# A nanobody against the helical face of a MerR-type protein

The site considered here poses a problem of mixed chemistry. Its helices expose leucine, isoleucine and methionine side chains among residues of both charges, so a binder must cover a nonpolar surface while accommodating acids and bases close by. The target is an HTH MerR-type domain-containing protein from Hahella, and the binder is a nanobody. All structures and binding outcomes described here are computed predictions, and none has been measured.

Target sequence: MAREIKIDVTYSFTLGELSDRAGVSPDFILELVDLGVLEPTRKDKVLIFESRSLARLQRARRLQRDLDVNLPGIAMCLDLLDEIKQLRWEIDNLRRLHKSEFEE

Starting nanobody: QVQLVETGGGLVQAGGSLRLSCAASGNTSFLKAFGWFRQAPGKQRELVAAILPSVPPIYADSVKGRFTISRDNTKGSVYLQMNSLKPEDTAVYYCAALALEDEDDFEFYWGRGTQVTVSS

The two are predicted to dock like this:
């Protein structure tokens, strides 16, 4: 606890820590949880958010700002971005697997 | 530089149908997804439907089963077939396209919108 090992502190956030780090109200974060945009785990009645939740929250803020769209629309847009990322990963993986079959 | 132009809006009786079209022109090869948004007076914009290659389209709950998004890849046109229209569907409908380099480097292109009015 007294040592300067900061990496462990950055893996997970409480609601308050996430709110402070992202610069948004706790109520905004809880709305995103209700919509399924953020999926924290519960540990002893405390919501725990993983590091990927910070990135997803920051993307949600950017979409809200850039699109001027309601929260359900933001949730749908985040799902689309996730799907595009998943598709790109699958294509890259298939290309890597087929590399050993190259004759030239 | 992408331009999107919507057509097909208008006045229709409740229970009726309309088909919206969106023509995309310019450098469209980097566009990854297309969608329709709508905005009723005094409300925020909402996503109605979106289409990506190789996966099923997504729809807002309020329009599932009534609206169908489709794309003609040959012409690069995007369509929204709207059936069983209700007065609550009254809005300006915007075509949108998503350009994406990575998760944090995305850009949306918007059409000017087309008015859909559903009378009871």
């Amino acid at each position: 606890m007294a040592r300067e090992i900061k990496i462990d502190v950055t893996y997970s956030f409480t609601l308050g820590e996430l709110s402070d780090r992202a610069g948004v109200s706790p109520d905004f974060i809880l709305e995103l949880v209700d919509l399924g945009v953020l999926e924290p785990t519960r540990k002893d009645k405390v919501l725990i958010f993983e590091s990927r939740s910070l990135a997803r929250l920051q993307r949600a803020r950017r979409l809200q700002r850039d699109l001027d769209v309601n929260l359900p629309g933001i949730a749908m847009c985040l799902d689309l971005l996730d799907e595009i990322k998943q598709l790109r990963w699958e294509i890259d993986n298939l290309r890597r697997l087929h590399k050993s079959e190259f004759e030239e | 530089q992408v331009q999107l132009v919507e057509t097909g809006g208008g006045l229709v009786q409740a229970g009726g149908s309309l088909r919206l079209s969106c023509a995309a022109s310019g450098n469209t090869s980097f566009l990854k997804a297309f969608g329709w948004f709508r905005q009723a007076p005094g409300k925020q914009r909402e996503l109605v439907a979106a289409i990506l290659p190789s996966v099923p389209p997504i729809y807002a709950d309020s329009v599932k089963g009534r609206f169908t998004i489709s794309r003609d890849n040959t012409k690069g046109s995007v369509y929204l077939q709207m059936n069983s229209l209700k007065p609550e569907d009254t809005a300006v409908y915007y075509c949108a396209a998503l350009a994406l380099e990575d998760e944090d480097d995305f850009e949306f292109y918007w059409g000017r919108g087309t008015q859909v009015t559903v009378s009871s």

Residues are numbered sequentially along each chain, without an antibody numbering scheme. Substitutions are always in the binder, and each variant is built on the best design so far.

## The charged rim around target E83 and R88

Compared with the starting design, the binder carrying I58->K/E103->D shows a predicted gain in affinity. In CDR2, I58 lies against target M76 and L80; lysine keeps the L80 contact and adds a salt bridge to target E83. In CDR3, the shorter D103 gives up the glutamate's salt bridge to target K85. The new ion pair is a plausible source of the gain, although the two effects are not separated. Both substitutions are carried forward.

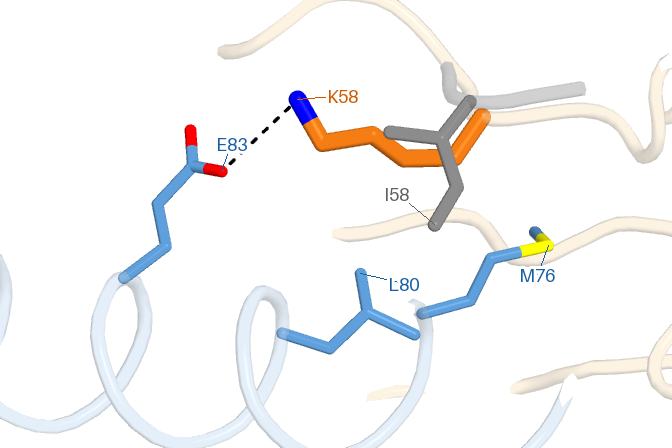
I58->K beside target M76, L80 and E83, with the old side chain in gray, the new one in orange and target residues in blue. Only one of the repeated predictions is pictured each time, with dashes for its possible hydrogen bonds; the text counts only contacts that most of the models share.

K32->D is predicted to enhance affinity over the best design so far. This CDR1 position touches target I84 with either side chain, but aspartate also forms a salt bridge with target R88. Replacing a positive charge near that arginine with a negative one probably explains the improvement, and D32 is retained.

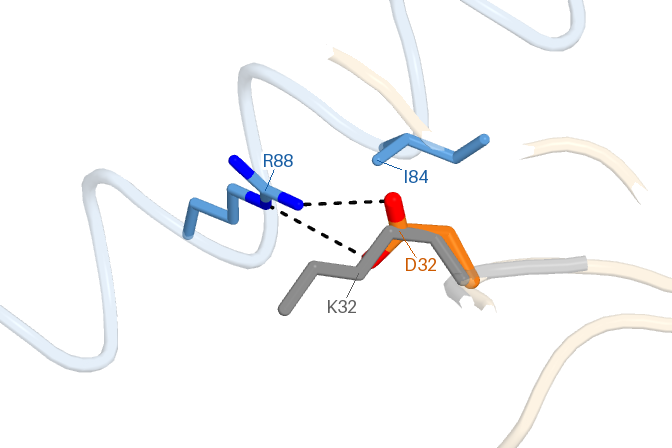
K32->D with target I84 and R88.

## CDR3 and its neighbours across the helical face

Checked in silico, D32->G/L98->F looks like a step down in binding. Glycine forfeits the bridge to target R88 and only grazes I84. In CDR3, L98 rests on target L80, L81 and I84, whereas phenylalanine meets C77 and L80. Either the lost charge or the altered packing could be responsible, and neither substitution is kept.

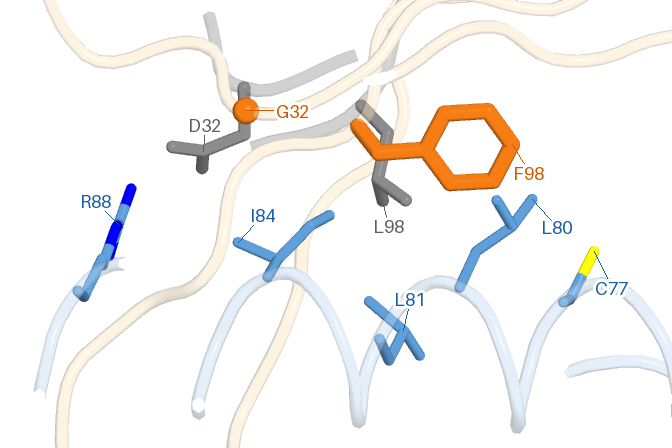
L98->F and D32->G with target C77, L80, L81, I84 and R88.

Against the best design so far, the A50->Y/D104->W/D105->G variant roughly ties on predicted affinity. In CDR2, tyrosine extends alanine's contact with target L80 to M76 and E83, and hydrogen-bonds to the latter. In CDR3, W104 reaches target A55, but the salt bridges from D104 to target K85 and from D105 to target R62 disappear. Gains and losses may cancel, and the variant is set aside.

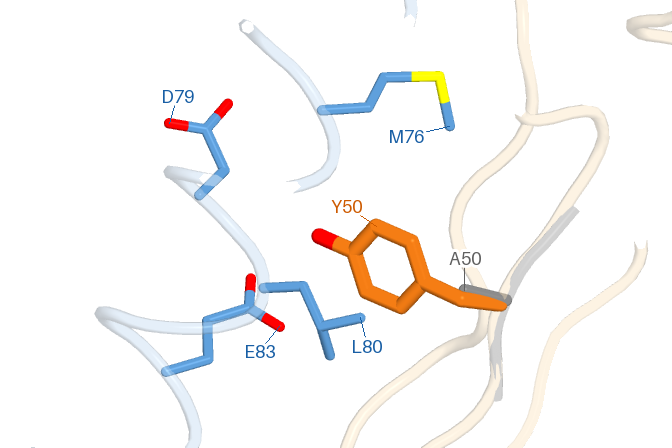
A50->Y with target M76, D79, L80 and E83.

With L98->P/F106->H/F108->P, the modelled hold on the target is far looser than that of the best design so far. No reliable bound arrangement emerges, so new contacts cannot be assigned. The original CDR3 side chains cover much of the target's nonpolar surface: L98 at L80, L81 and I84, F106 at L63 and L81, and F108 at L67. Histidine is more polar, and the prolines may also distort the loop. None is adopted.

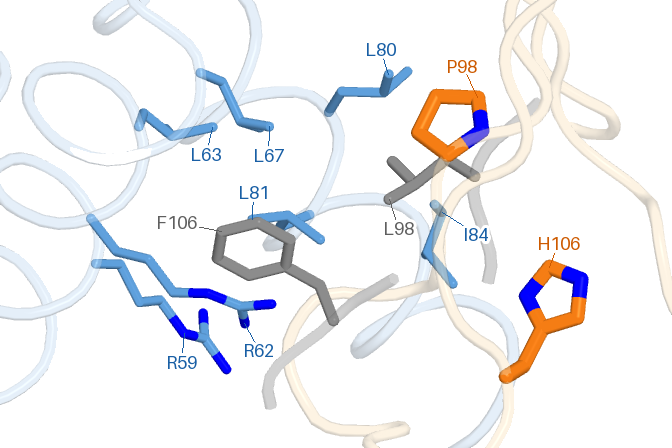
F106->H and L98->P, laid onto the earlier design's pose, with target R62, L63, L80, L81 and I84.

The binder with L98->F/F106->Y is a weaker predicted hit than the best design so far. Y106 gains a hydrogen bond to target D66 but loses the contact with R59 and the backbone hydrogen bond to R62. F98 again fails to reach target L81 and I84. Its presence in both this variant and D32->G/L98->F suggests that leucine fits better, though it is not tested alone. The pair is discarded.

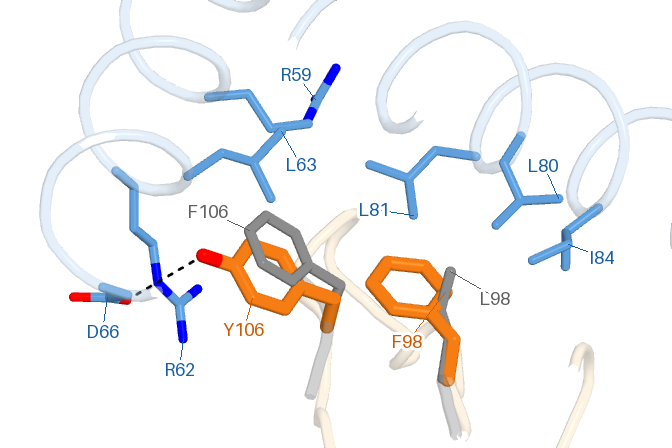
F106->Y and L98->F with target R59, R62, D66, L80, L81 and I84.

In comparison with the best design so far, the binder carrying A50->Y/D104->W/F106->W shows a gain in computed affinity. Y50 again covers target M76 and L80 and hydrogen-bonds to E83. W104 exchanges a salt bridge for packing against target R59, L81 and K85, while W106 occupies phenylalanine's place among R59, R62, L63 and L81. Broad indole rings suit such a surface, since they can lie against both leucines and the aliphatic stems of basic residues. The contrast with the earlier tie points toward W106, but that variant also had G105. All three substitutions are carried forward.

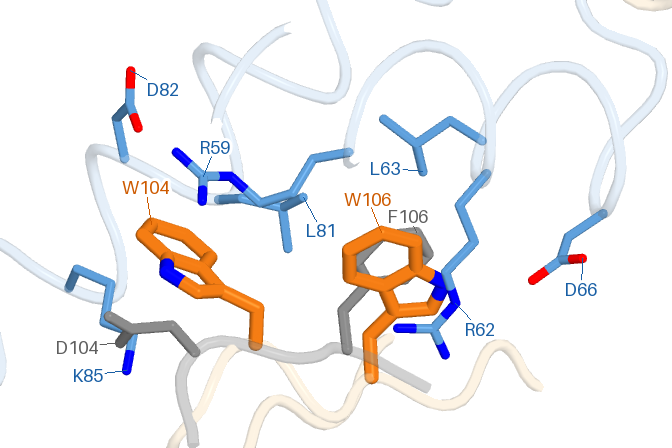
F106->W and D104->W with target R59, R62, L63, L81 and K85.

## The edge near target L87 and R88

P53->M/L100->Y is predicted to reduce affinity relative to the best design so far. In CDR2, P53 only brushes target L87, and methionine finds no lasting contact. In CDR3, Y100 keeps leucine's contacts with target L81, I84 and K85, along with the backbone hydrogen bond to R88. However, binder W104 leaves target L81 and K85, and W106 leaves R59, so the larger ring may disturb the surrounding loop. Neither change is kept.

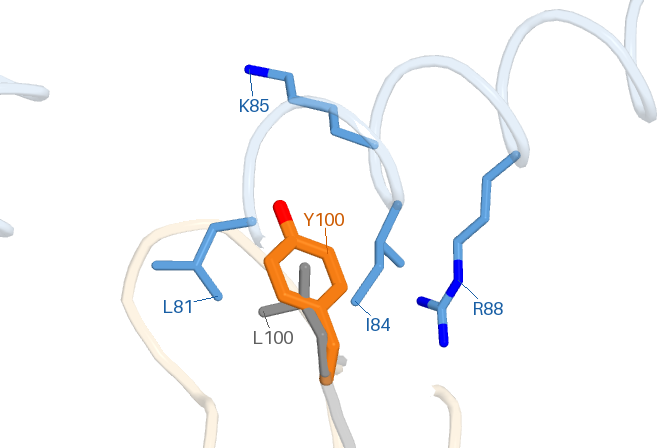
L100->Y with target L81, I84, K85 and R88.

The calculation makes Y50->H/P53->Y/E101->W look like a downgrade. Histidine still touches target L80 but lacks tyrosine's M76 contact and hydrogen bond to E83. Y53 now rests on target L87, while CDR3 position 101 remains peripheral even as tryptophan. Binder W104 also withdraws from target L81 and K85. Added bulk at the edge apparently does not repay these losses, and the variant is dropped.

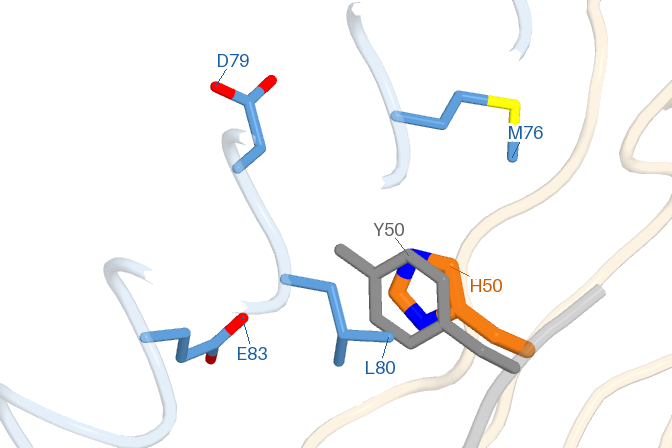
Y50->H with target M76, D79, L80 and E83.

Against the best design so far, the P53->S variant comes out about level in predicted affinity. Serine, like proline, makes only glancing contact with target L87, which suggests that the proline ring contributes little. P53 stays.

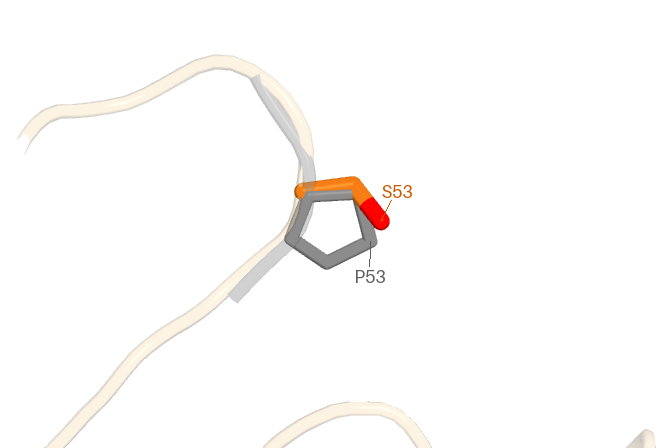
P53->S, with no target residue close enough to be drawn.

## CDR3 from target R59 to L67

Judged against the best design so far, the F108->R variant has a far looser predicted hold on the target. Phenylalanine lies on target L63 and L67, whereas arginine makes no persistent contact, and binder W106 loses target R59 as well. This single substitution shows how much the position matters in the model, probably because two leucines offer a charged group nothing to pair with. F108 is retained.

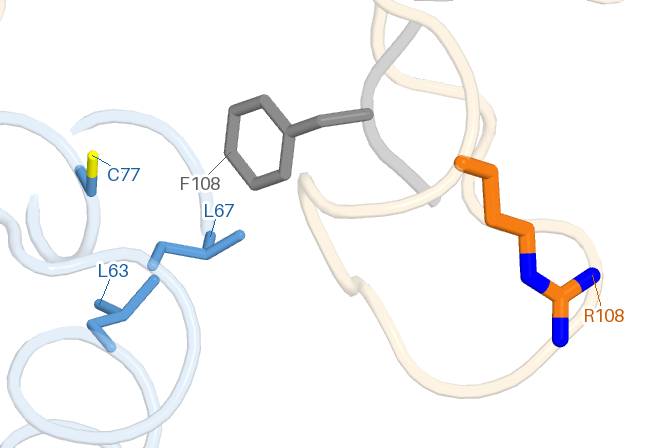
F108->R with target L63, L67 and C77.

The binder with L100->Y/F108->Y is expected to bind more weakly than the best design so far. Y100 trades packing on target K85 for R88, and Y108 keeps target L67 but loses L63. Even a hydroxyl may be unwelcome at this nonpolar patch, although Y100 also appears in an earlier weaker variant and could share the responsibility. Both are rejected.

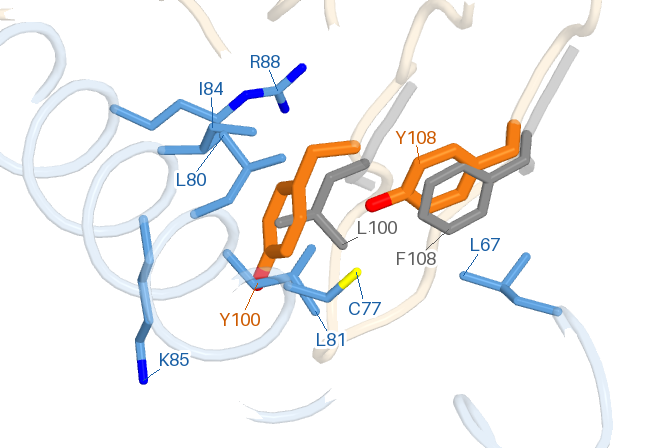
L100->Y and F108->Y with target L67, L81, I84, K85 and R88.

Compared with the best design so far, the binder carrying the reversion W104->D shows essentially no change in predicted affinity. Aspartate gives up packing on target L81 and K85 but forms a salt bridge with R59, and the backbone hydrogen bond to R62 persists. The position seems to accept either charge pairing or aromatic packing, so W104 is unlikely to explain the earlier triple substitution's gain by itself. The tryptophan stays.

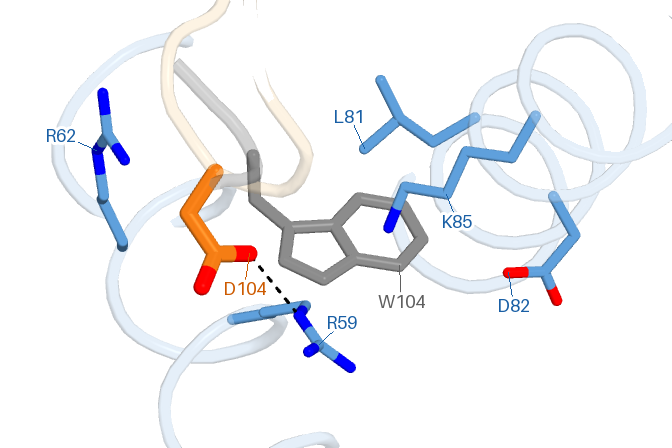
W104->D with target R59, R62, L81 and K85.

D105->E is predicted to preserve the affinity of the best design so far. The longer acid turns a marginal contact with target R62 into a salt bridge, yet brings no clear benefit, perhaps because water competes for both charges. D105 is left in place.

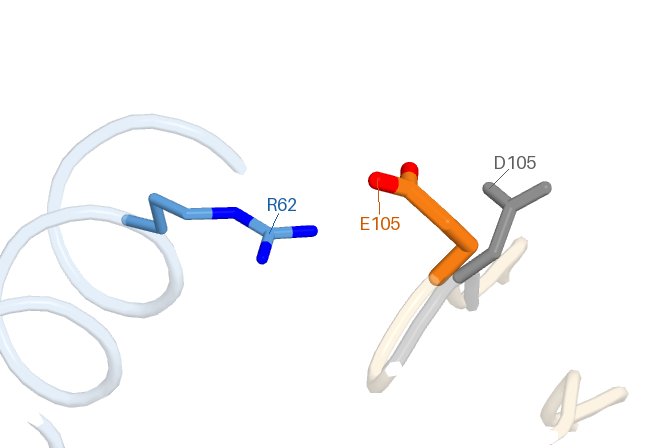
D105->E with target R62.

## CDR2 and CDR3 around target L80 and L81

In silico, Y50->A/D103->E appears to bind less well than the best design so far. Alanine retains only target L80, giving up M76 and the hydrogen bond to E83. Glutamate restores the salt bridge to target K85, but binder L100 loses that lysine and W104 loses target L81. Together with the histidine variant, this supports tyrosine at position 50 without isolating its contribution. Neither reversion is adopted.

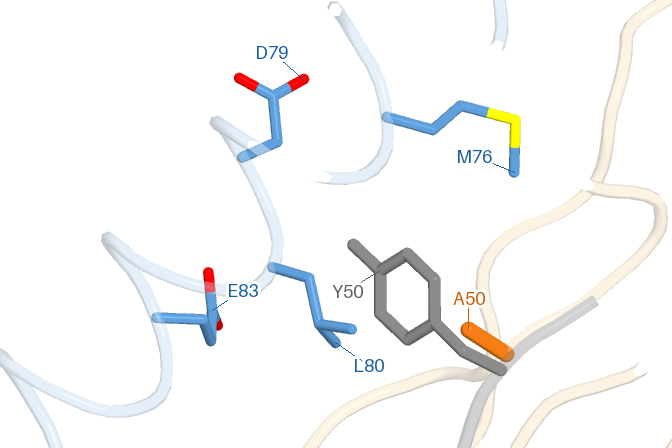
Y50->A with target M76, D79, L80 and E83.

Against the best design so far, the L52->V/D105->G variant draws on computed affinity. In CDR2, the shorter valine keeps target I84 but no longer reaches L80 or E83, while glycine, like aspartate, scarcely meets target R62. The contacts do not explain why the lost packing costs so little. L52 and D105 remain.

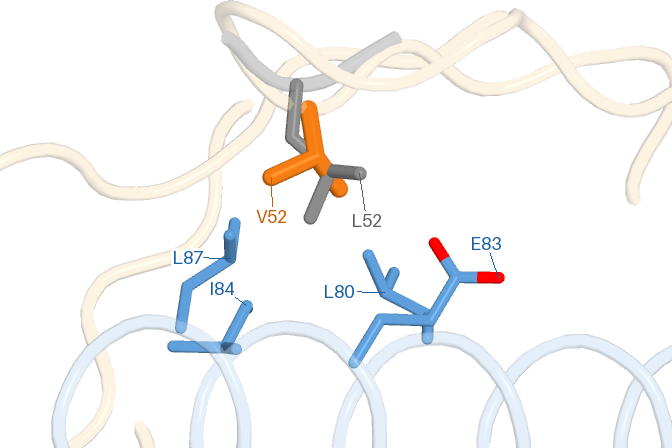
L52->V with target L80, E83, I84 and L87.

For L100->Q/F108->M, the modelled hold is looser than in the best design so far. Glutamine still meets target L81 and I84 but loses K85, while methionine leaves target L63 and only skims L67. Both CDR3 tryptophans also shed contacts. A flexible nonpolar chain may be a poor replacement for the flat ring at position 108, though the polar Q100 could contribute too. The pair is not kept.

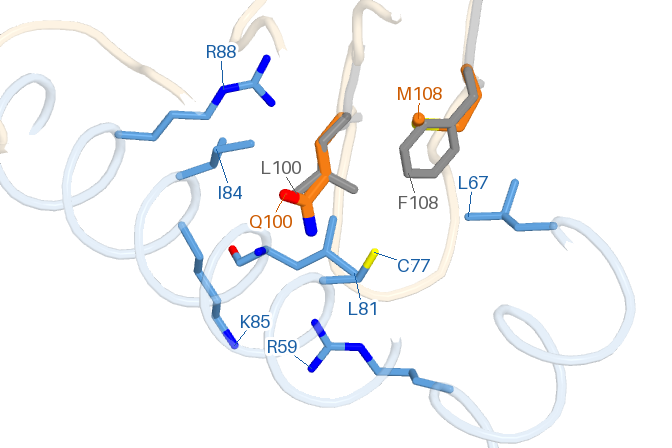
L100->Q and F108->M with target L67, L81, I84 and K85.

The binder with K58->Y/D103->N/W106->V is a far weaker predicted hit than the best design so far. Y58 touches target M76 instead of pairing with E83, and binder Y50 loses its hydrogen bond to the same glutamate. V106 reaches only target L81, abandoning R59, R62 and L63, while N103 loses an already marginal contact with target K85. Damage to two separate parts of the interface probably accounts for the size of the loss, and the variant is discarded.

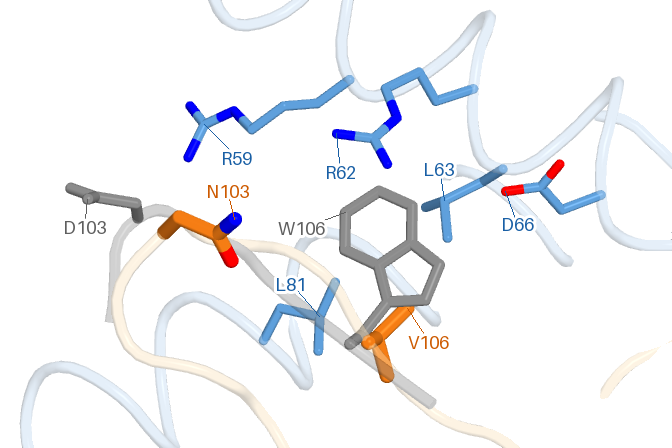
W106->V and D103->N with target R59, R62, L63 and L81.

## What the target asks of a binder

The best design overall carries K32->D/A50->Y/I58->K/E103->D/D104->W/F106->W. It is predicted to bind far better than the starting nanobody, and its interface is modelled with confidence.

Final nanobody: QVQLVETGGGLVQAGGSLRLSCAASGNTSFLDAFGWFRQAPGKQRELVAYILPSVPPKYADSVKGRFTISRDNTKGSVYLQMNSLKPEDTAVYYCAALALEDDWDWEFYWGRGTQVTVSS

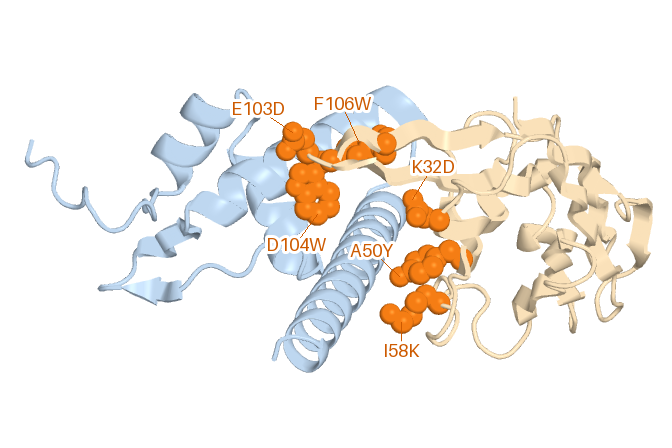
The final complex, with the target in pale blue, the binder in pale orange and side chains that differ from the start as orange spheres.

The predictions favor a nonpolar centre with well-placed charges at its rim. The clearest evidence from single substitutions supports phenylalanine at binder position 108, over target L63 and L67, and an acid at 32, facing target R88. Combined substitutions point to a large aromatic at 106, spanning target R59, R62, L63 and L81, and to leucines at 98 and 100 along the helix bearing target L80, L81 and I84. They also favor binder Y50 and K58, which meet target E83 with a hydrogen bond and a salt bridge. The unchanged framework residues F37, Q44, R45 and L47 extend the interface over the target's D68 to N70 loop, M76 and C77.

There is latitude at binder position 104 for tryptophan or aspartate, at 105 for either acid, and apparently at 52 and 53 for valine and serine respectively. The predictions argue most directly against a positive charge at 108. With less certainty, they disfavor prolines at 98 and 108, aromatic rings at 98 or 100, and a small or more polar side chain at 106. An extra salt bridge does not guarantee a predicted gain, and the nonpolar contacts of CDR3 are best preserved when one is added.